User: An arginine on the target, a DUF1617 family protein from Vagococcus, meets a cluster of acidic side chains on this 81-residue minibinder. What else makes up the interface?

Target: MLTFKNSELAPVINFLTDVPLKGRTSRGRTKLVMVLSLKHQELMEDIEELKKEVGIDESLSDEEQAIPENQEKIENYNREFRQLLSEEASANFDEYSQFLEHLITGLHACEVEFSGQDSLIYDKVLDQLEQEKEGKE

Starting binder: MLEEKLKKLEKKNEEYLKMLKAVINFLAFLLESTDVSKKMMNLADKAEKMRNKILKQFIEADEEIDEVEEEMEEERRRRRR

Predicted structure:
């Protein structure tokens, strides 16, 4: 299982989309983006369920939303939303395990310099892929 | 013929990948805002529907690429026999 925080799904997908890769490594990147995009879809569904549980009514006017009872619901939603984003999502990559070595090797060989957030995302992605490969051995 | 089909599918898949990235970035911006207004929620709902459409097309294109690649591999095996 590859593990990322829900808040990391979009940044990881962005990083993977932009990294210059070829051949089998690029195919593996495509499969990984697909798997993570499906987890991102699950996060969107969880956000919708959270809105229902808290009682967010999106049909209300701005004036209706401003009353104290509705503002309390919005504050509760924001608190629970932050918690949801901090939680971990586990993505199953077993179907595409043949790409693990290609991805690890290709990402290590990548000549693009990474800075700031991309450097942190690069490290996280490699750590997850290497841990998954070791678990398969 | 299969090679030409593969190139067209790969180009199409790259376009979906870029569109998926763009819509996911937009969703992340909208959802990570602390502003839970009617306008922002409506915009996020529209963006989510667009992401779902793009993701479906991306998955379908990727599956078609897999099928073409498998056909090309089977053709190579037949030529060796």
């Amino acid at each position: 299982m590859l593990t990322f925080k829900n808040s990391e799904l979009a940044p990881v997908i962005n990083f993977l989309t932009d990294v210059p890769l070829k051949g089998r490594t690029s195919r593996g990147r495509t499969k990984l983006v697909m798997v993570l995009s499906l987890k991102h879809q699950e996060l969107m569904e969880d956000i919708e369920e959270l809105k229902k549980e808290v009682g967010i009514d999106e049909s209300l006017s701005d004036e209706e939303q401003a009353i104290p009872e509705n503002q309390e619901k919005i504050e509760n939603y924001n608190r629970e939303f932050r918690q949801l984003l901090s939680e971990e999502a586990s993505a199953n990559f077993d179907e595409y395990s043949q790409f693990l070595e290609h991805l690890i090797t290709g990402l290590h060989a990548c000549e693009v310099e990474f800075s700031g957030q991309d450097s942190l995302i690069y490290d996280k992605v490699l750590d997850q892929l290497e841990q998954e490969k070791e678990g398969k051995e | 013929m299969l090679e030409e089909k593969l190139k067209k599918l790969e180009k199409k898949n790259e376009e979906y990948l870029k569109m998926l990235k763009a819509v996911i970035n937009f969703l992340a911006f909208l959802l990570e805002s602390t502003d839970v207004s009617k306008k922002m929620m409506n915009l996020a709902d529209k963006a989510e529907k667009m992401r779902n459409k793009i993701l479906k097309q991306f998955i379908e294109a990727d599956e078609e690429i897999d099928e073409v690649e498998e056909e090309m591999e089977e053709e190579r095996r037949r030529r060796r026999r």

Expert: Beyond that arginine, R27, the binder's two helices and connecting loop lie along a mostly helical surface of mixed nonpolar and charged residues. Every structure and binding effect here is a computed judgment of a modelled interface, not a measurement.

User: Does the binder's L17→E variant hold on to the target more tightly?

Expert: Seemingly not; its predicted grip stays similar. In the first helix, leucine touches target T17 and V33, while glutamate keeps only T17. The starting design remains the running best.

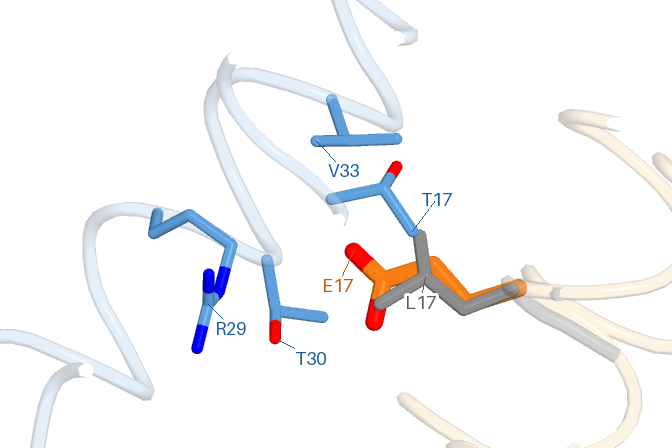
L17→E near target T17 and V33, with the old side chain gray, the new one orange and target residues blue. These views use one predicted model apiece and draw its polar contacts as dashes; the text follows the consensus of the predictions, so the two can differ.

User: Assess whether L20→F, K21→R and R51→H damage binding.

Expert: They do; predicted binding suffers, so they are dropped. F20 fills out against target I13, V33 and S37, while R21 and H51 add hydrogen bonds to target N14 and H40, respectively. Binder L17 loses target V33, but these mostly richer contacts don't explain the decline.

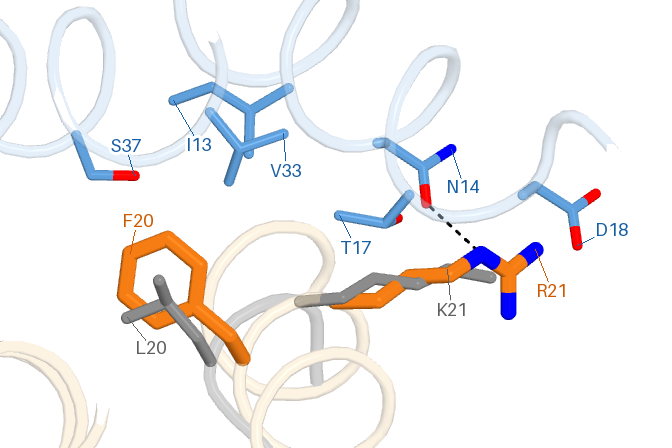
K21→R and L20→F near target I13, N14, D18, V33 and S37.

User: Up, down or flat: how does K38→Q affect binding?

Expert: Down, in the prediction, so lysine stays. Both side chains, early in the second helix, only graze the target loop around E58, leaving the cause unclear.

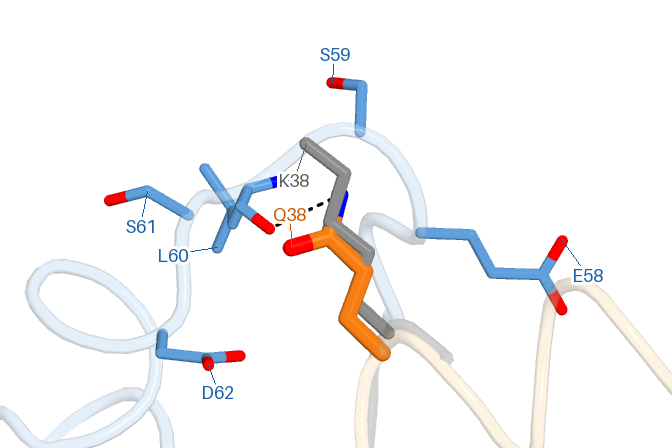
K38→Q beside target E58 through D62.

User: Following L20→E, I24→T and D66→Q, how does the binder compare with the running best?

Expert: It is predicted to bind worse and is set aside. E20 gains a hydrogen bond to target S37, but T24 loses target H40, and Q66 trades salt bridges with target R27 and K31 for a hydrogen bond to K31. Lost packing or lost charge pairing could be responsible.

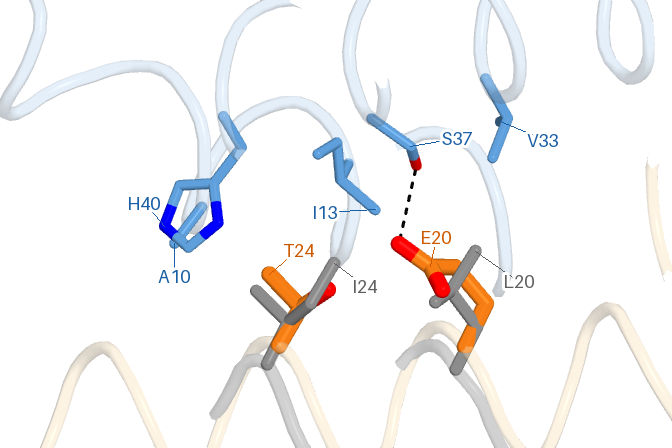
I24→T and L20→E near target A10, I13, S37 and H40.

User: Consider K21→G, I24→F and T34→G. Do they raise, lower or preserve binding?

Expert: They raise predicted binding, giving a new running best. F24 keeps isoleucine's contacts with target A10, I13 and H40 and also reaches S37. G21 gives up a salt bridge to target D18, and G34, in the loop, now brushes target N78. The larger ring plausibly fills its space better, but this step cannot apportion credit.

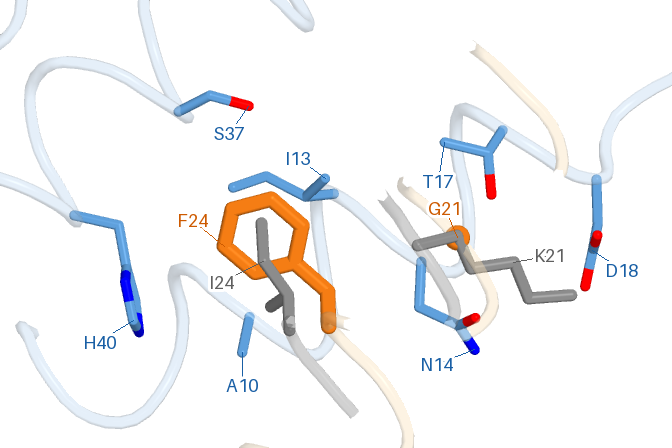
I24→F and K21→G near target A10, I13, D18, S37 and H40.

User: Would one anticipate weaker binding with K38→E, R51→I and D62→Q?

Expert: Yes, weaker binding is predicted, so none is kept. Q62 loses the salt bridges to target R27 and K31, I51 swaps a hydrogen bond to target H40 for contact with M44, and E38 sits near the target's acidic loop. Poorer charge matching is a plausible cause.

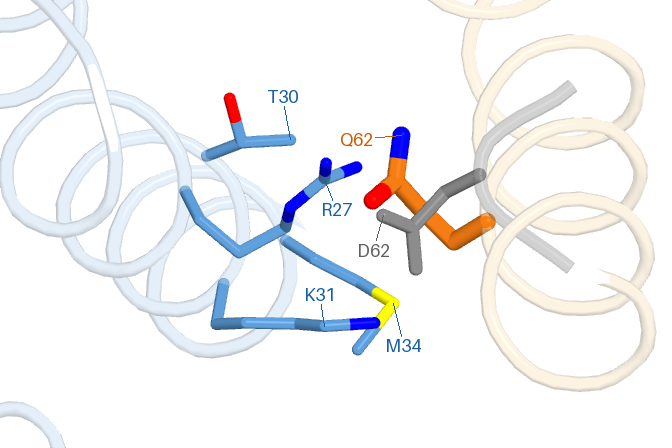
Binder D62→Q near target R27, T30, K31 and M34.

User: Does the K38→I variant hold on more tightly?

Expert: Seemingly yes; its predicted grip tightens, and it becomes the running best. Where lysine skims the surface, isoleucine nestles against target E58, Q65 and I74. Nearby, binder D35 gains a salt bridge to target R82, and binder V36 trades target I74 and Y77 for a backbone hydrogen bond to N78. A branched nonpolar side chain may seat this whole corner better.

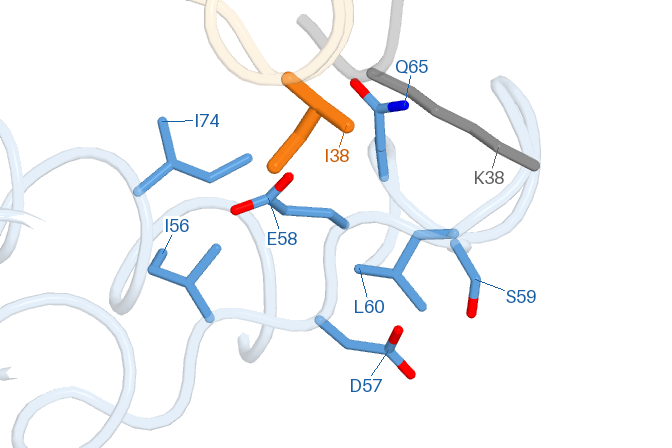
K38→I near target E58, Q65 and I74.

User: Assess whether K8→A, L31→Y and D35→N damage binding.

Expert: They don't; predicted binding is stable, and the running best stands. Position 8 has no lasting target contact either way. Y31 keeps target F81 and adds M44, while N35 exchanges the salt bridge to target R82 for a hydrogen bond to N78.

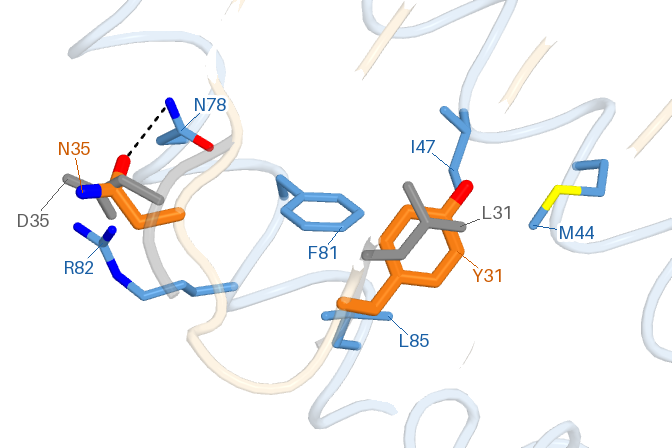
L31→Y and D35→N near target M44, N78, F81 and R82.

User: Up, down or flat: what does D35→N do alone?

Expert: Flat, by prediction, so aspartate stays. The salt bridge goes again, perhaps offset by hydrogen bonds from N35 to target N78 and from the binder's G34 backbone to target R82.

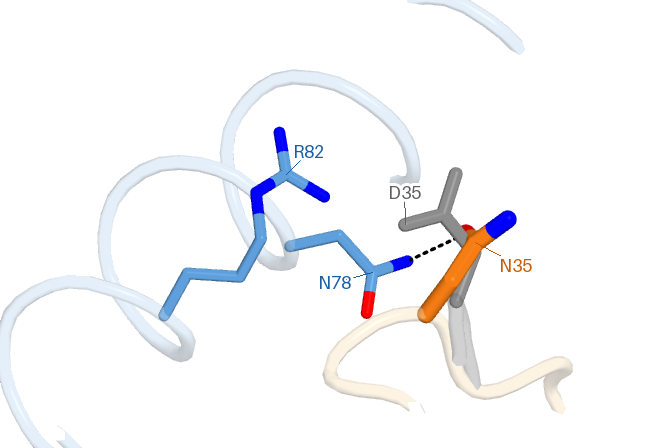
D35→N beside target N78 and R82.

User: Following V36→L, N42→I and I65→V, how does the binder compare?

Expert: It is expected to bind comparably, leaving the running best unchanged. L36 retains target N78 and F81, and V65 still meets target R27. I42 rests against target E58 instead of hydrogen bonding to its backbone.

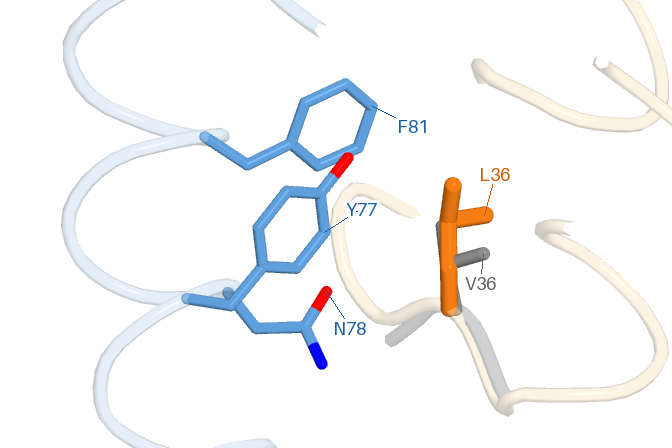
V36→L near target Y77, N78 and F81.

User: Consider L31→Y, D35→N and F58→Y. Do they raise, lower or preserve binding?

Expert: They lower predicted binding and are dropped. The first two repeat contacts tolerated earlier alongside K8→A, so suspicion falls on Y58 in the second helix. It gains a hydrogen bond to target T30 but loses M34, suggesting that a hydroxyl fits this largely nonpolar patch poorly.

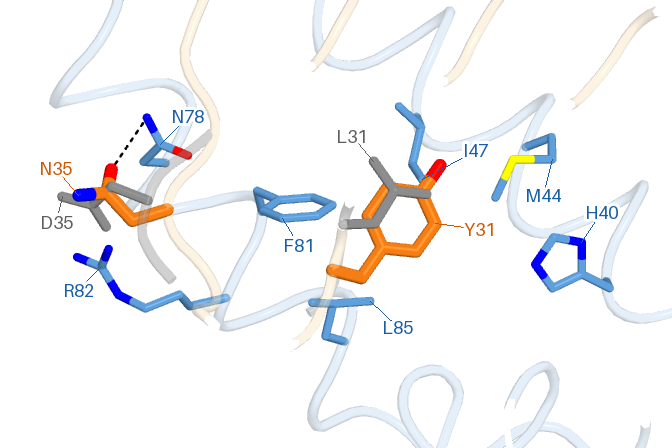
L31→Y and D35→N among target H40, M44, N78, F81 and R82.

User: Would one anticipate F58→D to bind less well than the running best?

Expert: Yes, far weaker binding is predicted, so phenylalanine stays. Its ring lies across target T30, V33 and M34. The variant cannot be placed reliably, so its contacts are unknown, but a short, charged side chain would presumably lose that packing and resist burial.

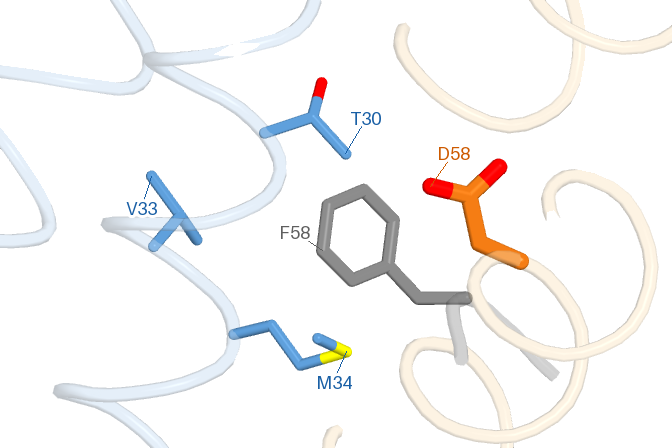
F58→D, laid onto the earlier design's pose, near target T30, V33 and M34.

User: Does L55→A hold on more tightly?

Expert: Seemingly not; its modelled grip loosens, and leucine stays. Leucine reaches target S37, whereas alanine makes no lasting contact. Hydrogen bonds to target H40 and Q41 and a salt bridge to target D62 also vanish, so leucine may steady the second helix against the target.

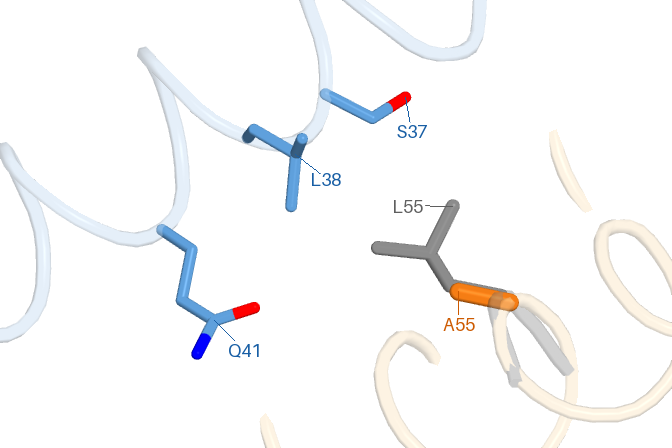
L55→A near target S37, L38 and Q41.

User: Assess whether D35→K, K39→S and D45→S damage binding.

Expert: They do; predicted binding suffers, and they are discarded. They remove salt bridges to target R82, D62 and K51, respectively. S45 should ease repulsion from target E48 and E58, but the lost pairs, or lysine's proximity to R82, may outweigh that.

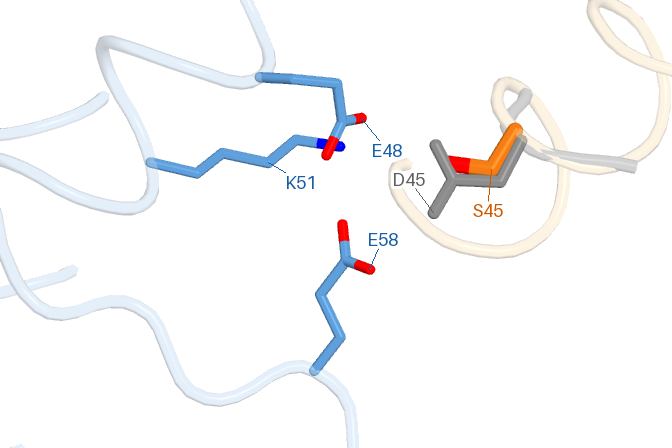
D45→S near target E48, K51 and E58.

User: Up, down or flat for N25→E, V36→L and N52→K?

Expert: Flat, as computed, so none carries forward. E25 still touches target N14, and L36 keeps valine's contacts. K52 leans on target Q41 without asparagine's hydrogen bond, while binder R51 forms one there, possibly compensating.

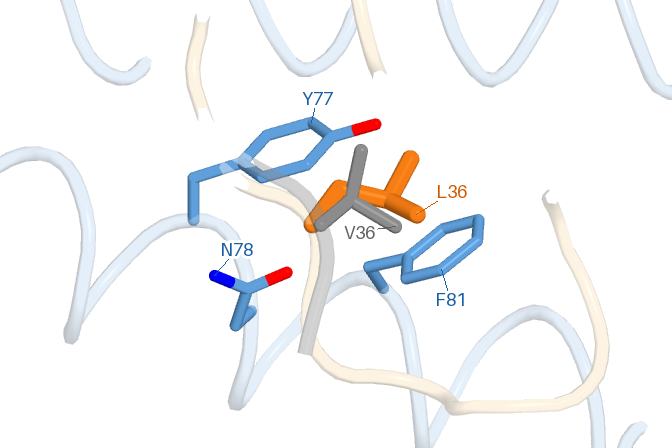
V36→L beside target Y77, N78 and F81.

User: Following A28→F, how does the binder compare with the running best?

Expert: It is predicted to bind comparably, so alanine stays. The ring, on the first helix, keeps target P11 and adds A10, while binder N25 loses target N14. Extra bulk brings no evident benefit here.

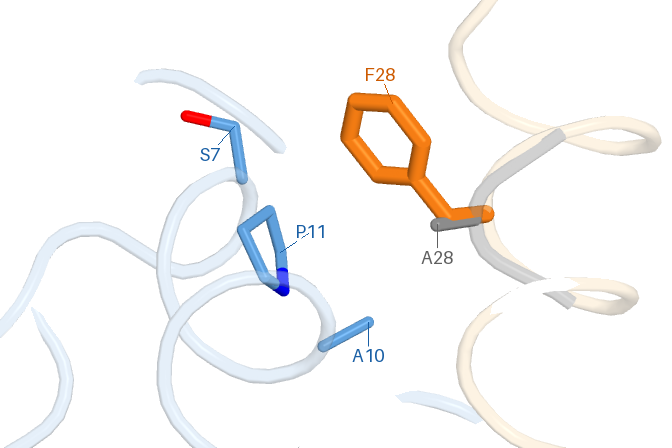
A28→F near target S7, A10 and P11.

User: Which design is best overall?

Expert: The one carrying K21→G, I24→F, T34→G and K38→I, predicted to bind far better than the start, with a confidently modelled interface.

Final binder: MLEEKLKKLEKKNEEYLKMLGAVFNFLAFLLESGDVSIKMMNLADKAEKMRNKILKQFIEADEEIDEVEEEMEEERRRRRR

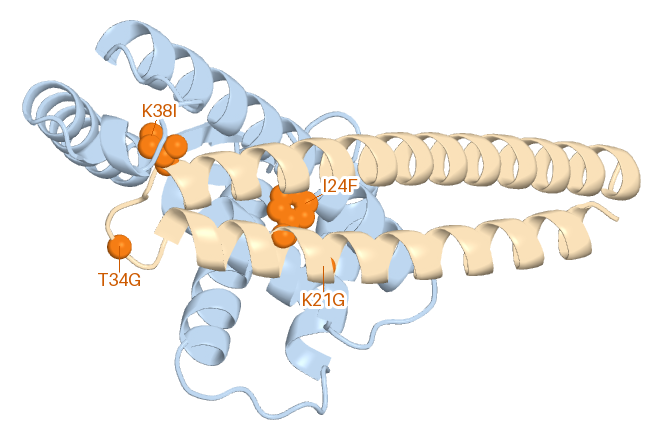
The final complex, with the target pale blue, the binder pale orange and side chains differing from the start as orange spheres.

User: What does this target want from a binder?

Expert: The predictions favor nonpolar packing spread along the binder: phenylalanine at 58 against target T30, V33 and M34, leucine at 55 against target S37, and isoleucine at 38 against target E58, Q65 and I74. Single changes support each. Phenylalanine at 24 and acidic residues at 62 and 66, facing target R27 and K31, also look favorable, though that evidence comes from combined changes.

Binder positions 17, 28, 31 and 36 tolerate the replacements tried, and 35 accepts asparagine. The predictions disfavor aspartate and probably tyrosine at 58, alanine at 55, glutamine at 38, and removing several salt bridges together.